# Fitting a minibinder to a DUF4783 protein

Our target was a DUF4783 domain-containing protein from *Aquiflexum gelatinilyticum*. The site lay across its beta strands and neighbouring loops, and an 84-residue minibinder rested there on its first and third helices.

Here is the target: MKNLPFLFVFLFAIIWFSEANEVRNNTLTINDVFTYFRSGSSKEIARYFDQTVLLNINGKNGDYSKSQAEYILRDFFLKYPPLDFNVLHQAGSPGPTIFYVGSYQSKGEQFRVLIKGNSKSEVLRIFSIDIIKTKI

And here is the starting binder: SEFLREQREVLEAAKQGARDLAEIYAQRFAGQGNPAAVKRTEELGEEVLEQIEEEYEASPEAEPAELKRRLYRLLGIMVDKPDQ

Folding the sequences together gives this model.
Amino acid sequence: MKNLPFLFVFLFAIIWFSEANEVRNNTLTINDVFTYFRSGSSKEIARYFDQTVLLNINGKNGDYSKSQAEYILRDFFLKYPPLDFNVLHQAGSPGPTIFYVGSYQSKGEQFRVLIKGNSKSEVLRIFSIDIIKTKI
Amino acid sequence: SEFLREQREVLEAAKQGARDLAEIYAQRFAGQGNPAAVKRTEELGEEVLEQIEEEYEASPEAEPAELKRRLYRLLGIMVDKPDQ
Repeated sequence: MKNLPFLFVFLFAIIWFSEANEVRNNTLTINDVFTYFRSGSSKEIARYFDQTVLLNINGKNGDYSKSQAEYILRDFFLKYPPLDFNVLHQAGSPGPTIFYVGSYQSKGEQFRVLIKGNSKSEVLRIFSIDIIKTKI
Repeated sequence: SEFLREQREVLEAAKQGARDLAEIYAQRFAGQGNPAAVKRTEELGEEVLEQIEEEYEASPEAEPAELKRRLYRLLGIMVDKPDQ
């Protein structure tokens, strides 16, 4: 006799719901990432992070967890609020890496941003961001 | 002509891409205290600039969009192994 049919259905529905939400969250495009740079939305950008991310801000670099990288990027946006972000170059590479180079403008400062991600799956995973100050 | 002007704009954009990548990686490697990697990425940048010019000269009739694809793929060399 099957004494817990409703429990199994409920657990199954929770598993299905979690998987569906994960898939929907993972289908965001790189254009959304550019929008989040323009708004300084570190939480939204971090949704695309791999488990570890290399961050380089003006030569100060390290490998960080997703949550540490989010906080570091948040601090960057607070110190340098975005006025604009323009994509200058984007392409694939011979390997699985795709990359984007952008120009990030804040009041009185301009930066070059290199974003590297893995496009091997259907989901973009950012594993590296370099942000370097440039001349104006 | 418009065609030649568009091709030249693609060339200059690709060359600027190689310079941008070389500067980014040179600053990263300098921040890591690795001057040998700084030198190698700067040398790689010069090699990629040369390859960009060679591909441009080899493609006198390429449509600007196709030229862009060809030249921007060369930037991928710097992204995959920037200290080579």

Structures and outcomes alike were computed, not measured, with each mutation's effect inferred from how a model judged the predicted interface. A script chose the mutations, and every trial began from the best sequence so far, which I'll call the working design.

## Trial 1: E23Q and R28K

Let's begin on the binder's first helix. Glu23 lay against the target's Ile132. Arg28 touched the target's Leu54 and Asn56, made a backbone hydrogen bond with Asn61, hydrogen-bonded to Ser128 and formed a salt bridge with Asp130.

The variant was predicted to bind more weakly. Gln23 kept its contact, but Lys28 retained only the salt bridge, and the binder's Gln32 and Val79 lost hydrogen bonds. Lysine probably could not replace arginine's broad, hydrogen-bonding tip, though neither mutation was tested alone.

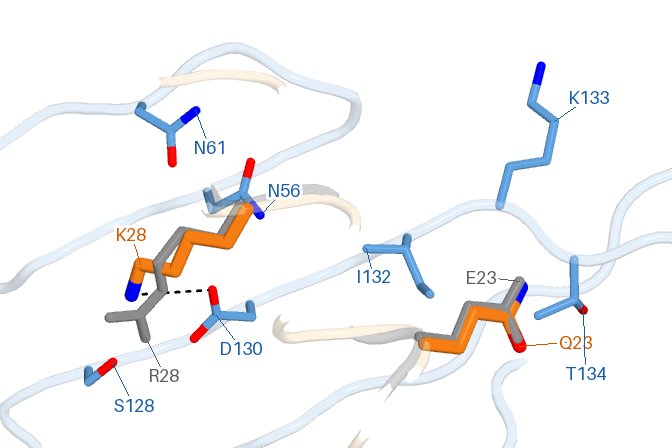
R28K and E23Q, with old side chains in gray, new ones in orange, and target residues including Ser128, Asp130 and Ile132 in blue. Dashes in these pictures mark polar contacts in a single prediction; the text counts only contacts that most of the models share.

## Trial 2: E23I, I24L and V79I

Next to Glu23 and its contact with target Ile132, the binder's Ile24 nestled among the target's Arg112, Leu114, Asp130 and Ile132. On the third helix, Val79 met target Phe99 and Lys116.

Predicted binding was far weaker. Ile23 only grazed Ile132, Leu24 traded Asp130 for target Val101, and Ile79 reached target Ser93 and Thr97 but lost a backbone hydrogen bond to Lys116. Even these similar hydrophobic shapes at 24 and 79 may have disturbed the fit.

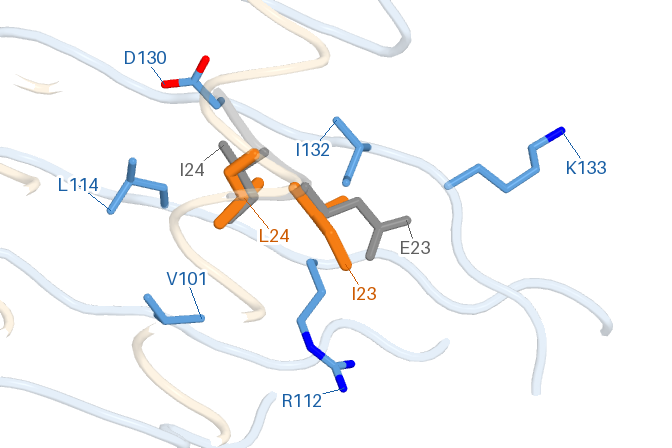
I24L and E23I beside target Val101, Arg112, Leu114 and Ile132.

## Trial 3: L75F

Leu75, on the binder's third helix, leaned on the target's Phe99. With phenylalanine there, the design was predicted to bind more weakly. The new ring still met Phe99, so the contacts left this loss unexplained.

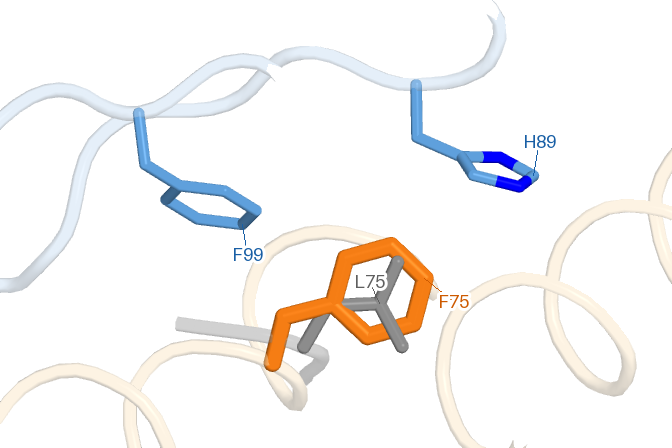
L75F with target His89 and Phe99.

## Trial 4: A13S

Ala13, on the binder's first helix, just brushed the target's His89. Serine left predicted binding about the same, and it was not kept. Its contact was equally faint, suggesting that the added hydroxyl had little to do.

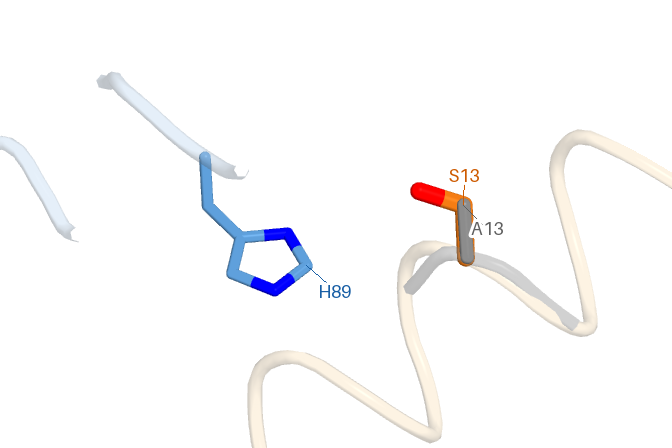
A13S near target His89.

## Trial 5: I24E and D80N

The binder's Ile24 sat against target Leu114, Asp130 and their neighbours, while Asp80 hydrogen-bonded to a target loop at Ser93 and the backbone of Gly95.

This pair was predicted to bind far more weakly, and the binder could not be placed reliably. Burying a negative charge beside Asp130 was a plausible cause, although D80N may have contributed.

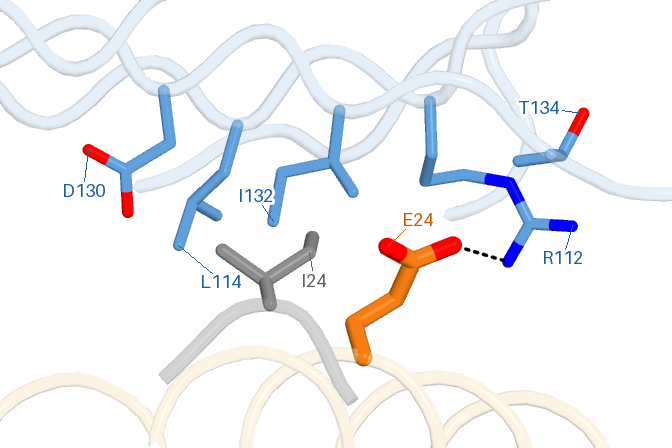
I24E among target Arg112, Leu114, Asp130 and Ile132.

## Trial 6: D20G, E23T and R28W

On the first helix, Asp20 hydrogen-bonded to target His89 and paired with Arg112. Glu23 touched target Ile132, and Arg28 held its network around target Asp130.

The computed binding became far weaker, with no trustworthy arrangement of the complex. The mutations removed the binder's side of its salt bridges, and glycine may also have loosened the helix.

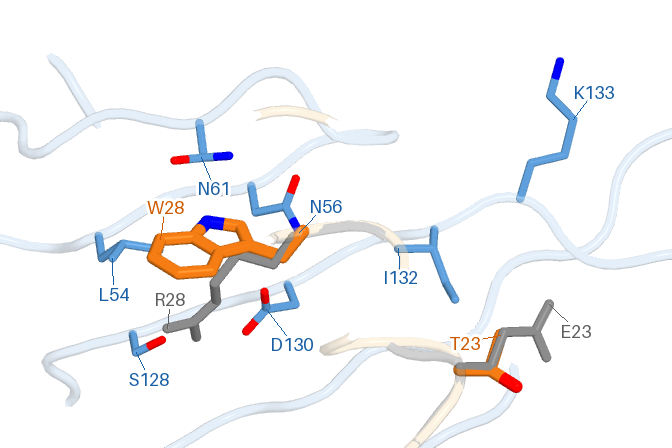
R28W and E23T, laid onto the earlier design's pose, with target Asn56, Asp130 and Ile132.

## Trial 7: I24F and Q32R

Ile24 occupied the patch around target Leu114 and Ile132. Further along that helix, Gln32 rested against target Asn61 and hydrogen-bonded to it.

Together these mutations weakened predicted binding. Phe24 added target Val101 and Val113 to its contacts, Arg32 kept only the hydrogen bond, and the binder's Val79 lost its backbone bond to target Lys116. Perhaps the larger ring gained local contact at the expense of the fit elsewhere.

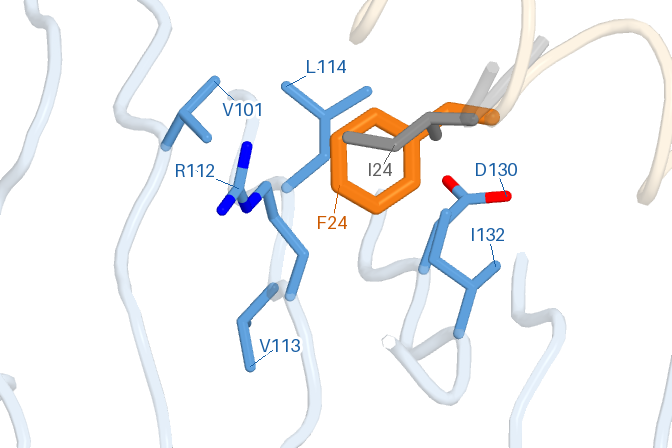
I24F with target Val101, Val113, Leu114 and Ile132.

## Trial 8: Q27V

Gln27, on the binder's first helix, lay against the target's Ile132. The valine variant was predicted to bind more tightly and became the working design. Val27 kept Ile132 and also met Asn58 in a target loop. A compact, nonpolar side chain probably fitted between them better than flexible glutamine.

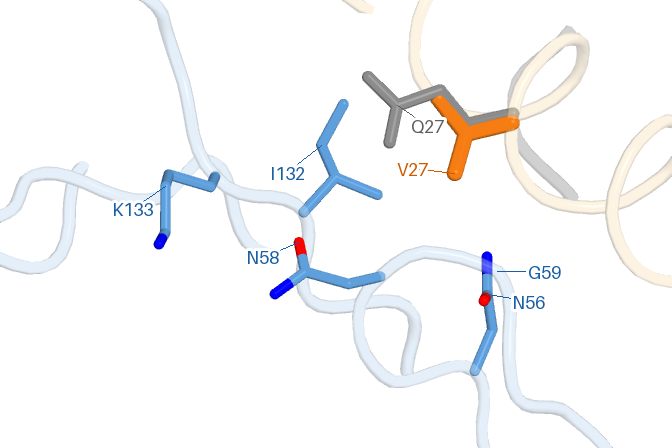
Q27V with target Asn56, Asn58 and Ile132.

## Trial 9: L21R and V79G

In the working design, Leu21 on the first helix touched target Leu114, and Val79 met target Phe99 and Lys116.

The result was predicted to bind far more weakly and had no dependable docking position. A charge facing a hydrophobic surface, the loss of valine's packing, or glycine's flexibility could each have been responsible.

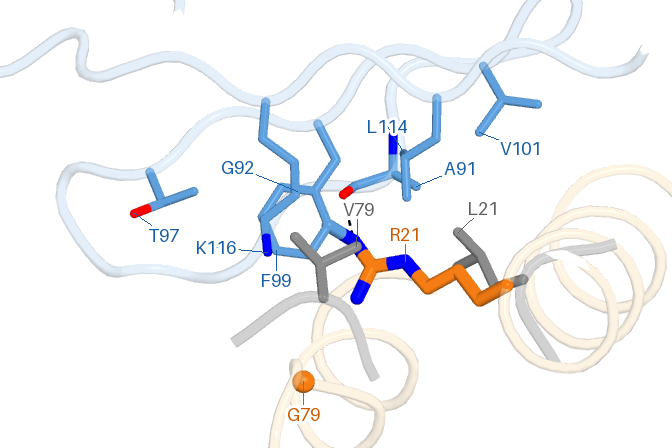
L21R and V79G with target Phe99, Leu114 and Lys116.

## Trial 10: L21F and L75T

These binder leucines covered hydrophobic target residues, Leu21 on Leu114 and Leu75 on Phe99. Replacing both made predicted binding far weaker and left the binder's placement uncertain. Phenylalanine may have crowded one spot while threonine, smaller and more polar, underfilled the other.

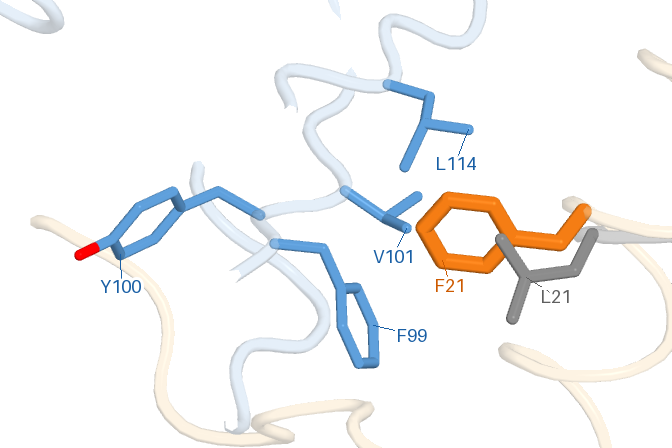
L21F, laid onto the earlier design's pose, beside target Phe99, Val101 and Leu114.

## Trial 11: D80S

By now the binder's Asp80 only skimmed the target's Ser93, Pro94, Gly95 and Thr97. The serine variant was predicted to bind about as tightly and was set aside. Ser80 made no lasting contact, and the binder's Tyr72 lost a hydrogen bond to target His89. Apparently the aspartate had been contributing little.

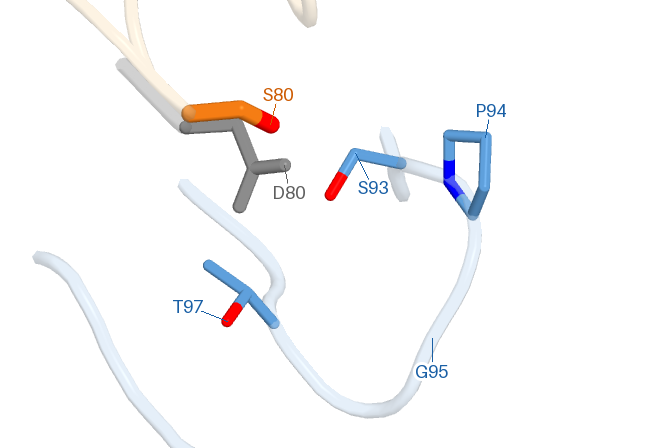
D80S near target Ser93, Pro94, Gly95 and Thr97.

## Trial 12: L21Y and Y25H

The binder's Leu21 and Tyr25 both pressed on target Leu114, and Tyr25 also hydrogen-bonded to target Lys116.

Here the design was predicted to bind far more weakly. Tyr21 added target Phe99, while His25 kept the hydrogen bond but left Leu114. The binder's Val27 also lost target Asn58, and Val79 lost its backbone bond. Redistributing bulk along the helix may have unseated it.

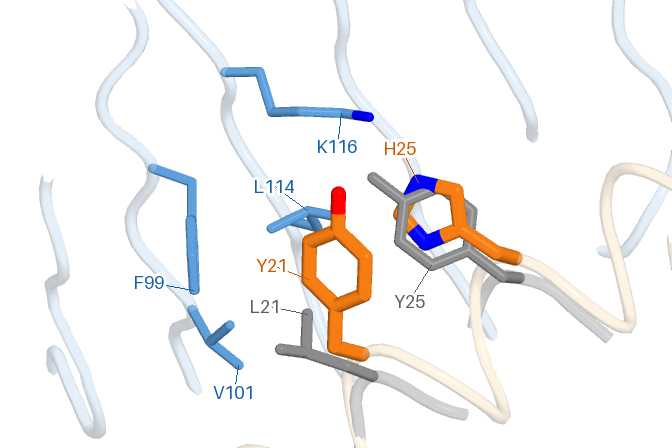
L21Y and Y25H with target Phe99, Leu114 and Lys116.

## Trial 13: I24Y and G76F

Ile24 filled its place by target Leu114 and Ile132, while Gly76, on the third helix, lay lightly against target Gly92, Ser93, Pro94 and Phe99.

Far weaker binding was predicted, without a convincing model of the complex. I would suspect crowding, since both side chains grew considerably, but we cannot separate their effects.

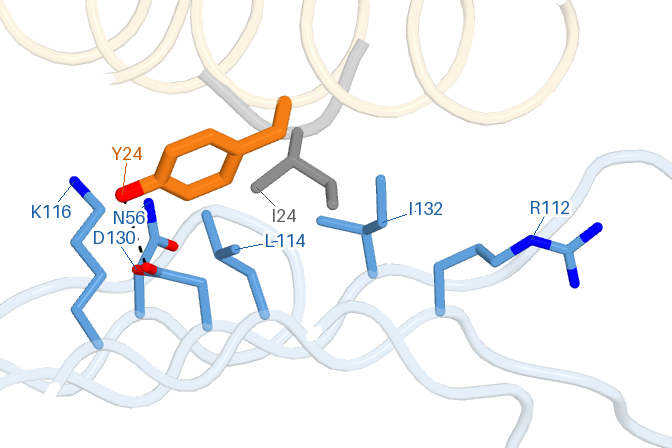
I24Y among target Arg112, Leu114, Asp130 and Ile132.

## Trial 14: Q16E, R28P and Q32K

Along the first helix, Gln16 brushed target His89, Arg28 bonded to target Ser128 and Asp130, and Gln32 held target Asn61.

This combination was predicted to bind far more weakly. Glu16 grazed His89 and target Arg112, Pro28 kept only target Asn56, and Lys32 scarcely reached Asn61. Proline was a likely contributor, since it removed arginine's polar network and tends to break helices.

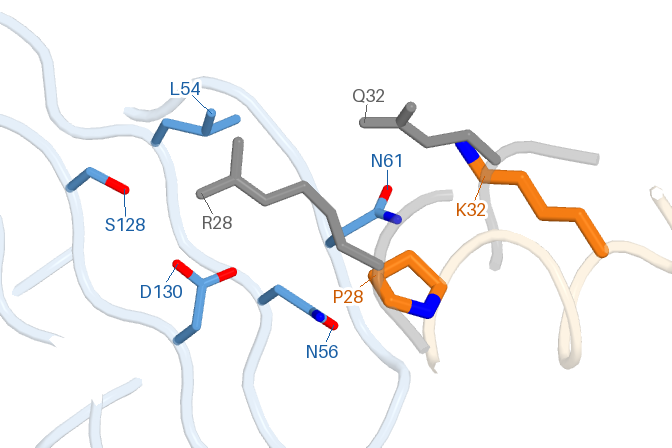
R28P and Q32K with target Asn56, Asn61, Ser128 and Asp130.

## Trial 15: L75W, G76I and I77R

On the third helix, Leu75 rested on target Phe99, while Gly76 and Ile77 grazed the target loop around Pro94.

Predicted binding was essentially unchanged, so the working design stayed. Trp75 added target His89 and Ala91, Ile76 settled against target Ser93 and Pro94, and Arg77 found no stable partner. The first helix gained contacts too, but the binder's Tyr72 let go of His89, so gains and losses may have cancelled.

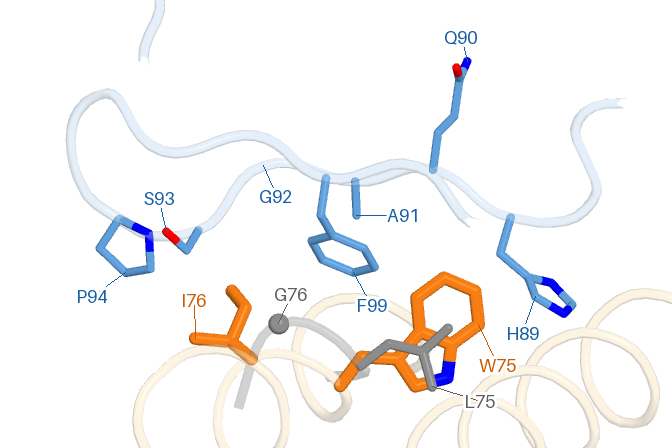
L75W and G76I with target His89, Ala91, Pro94 and Phe99.

## Trial 16: A13S, K68H and D80S

The binder's Ala13 brushed target His89, Asp80 skimmed the target's Ser93 loop, and Lys68, on the third helix, had no consistent target contact.

This variant was predicted to bind more tightly, and all three mutations were carried forward. The serines touched only lightly and His68 made no steady contact, though the binder's Leu21 regained target Phe99. Each serine had been neutral alone, which pointed to K68H or the combination, but the contacts offered no clear mechanism.

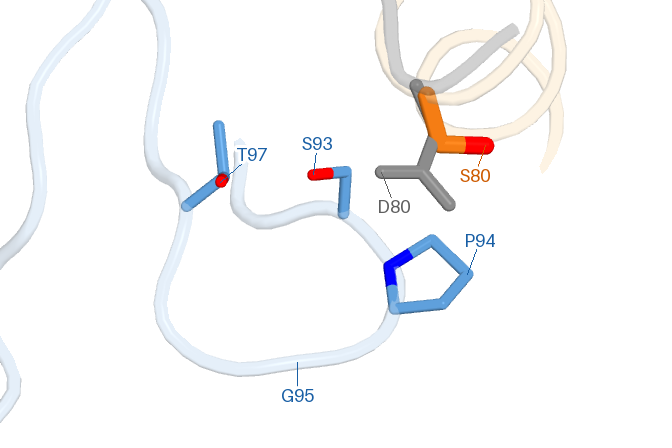
D80S beside target Ser93, Pro94, Gly95 and Thr97.

## Trial 17: Q7R and P82L

Neither Gln7 on the binder's first helix nor Pro82 on its third had a lasting target contact. With both replaced, the design was predicted to bind more tightly and became the working design.

The new residues also stayed clear of the target. However, the binder's Gly76 gained a backbone hydrogen bond to target Ser93, and its Asp83 formed a salt bridge with target Lys116. Meanwhile, binder Leu75 left target Phe99, and Val79 left Lys116. Removing proline may have let the helix end resettle, though Q7R could also have mattered.

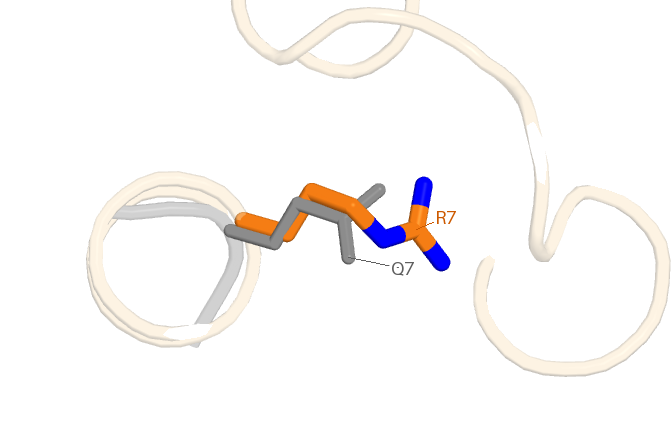
Q7R, with no target residue close enough to be drawn.

## What this target wanted from a binder

The best design carried Q7R, A13S, Q27V, K68H, D80S and P82L, and was predicted to bind far more tightly than the start.

Here is its sequence: SEFLRERREVLESAKQGARDLAEIYAVRFAGQGNPAAVKRTEELGEEVLEQIEEEYEASPEAEPAELHRRLYRLLGIMVSKLDQ

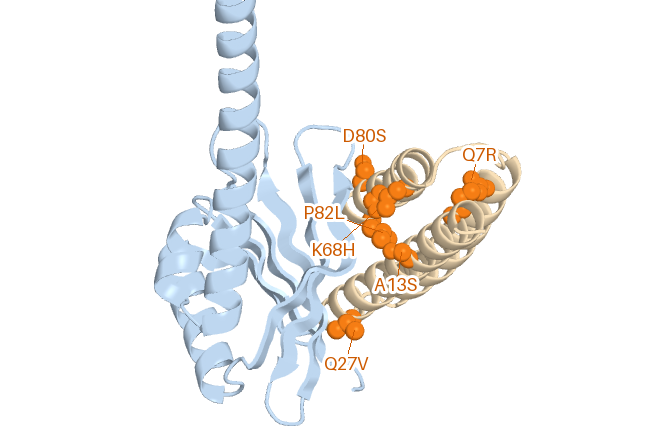
The final complex, with the target pale blue, the binder pale orange, and side chains that differ from the start as orange spheres.

So what did the predictions favor? On the binder's first helix, they favored medium-sized hydrophobic residues, Leu21 and Ile24, over the target's Phe99, Leu114 and Ile132. Binder Tyr25 combined packing on Leu114 with a hydrogen bond to target Lys116. Compact Val27, between target Asn58 and Ile132, was the only improvement traced to a single mutation.

Around that core, they favored matched polar partners: binder Asp20 for target His89 and Arg112, binder Arg28 for target Ser128 and Asp130, and binder Gln32 for target Asn61. The third helix supplied aromatic Tyr72 for target His89, small hydrophobic Val79 for Phe99, and acidic Asp83 for Lys116. It tolerated more variation, and mutations outside the contact surface also improved predicted binding.

The predictions argued against charges or large rings at binder positions 21 and 24, replacing Arg28 even with lysine, and introducing glycine or proline at helical contacts. Those warnings all came from combined mutations, so treat them as tendencies. And remember that a larger side chain often touched more of the target without being predicted to bind more tightly.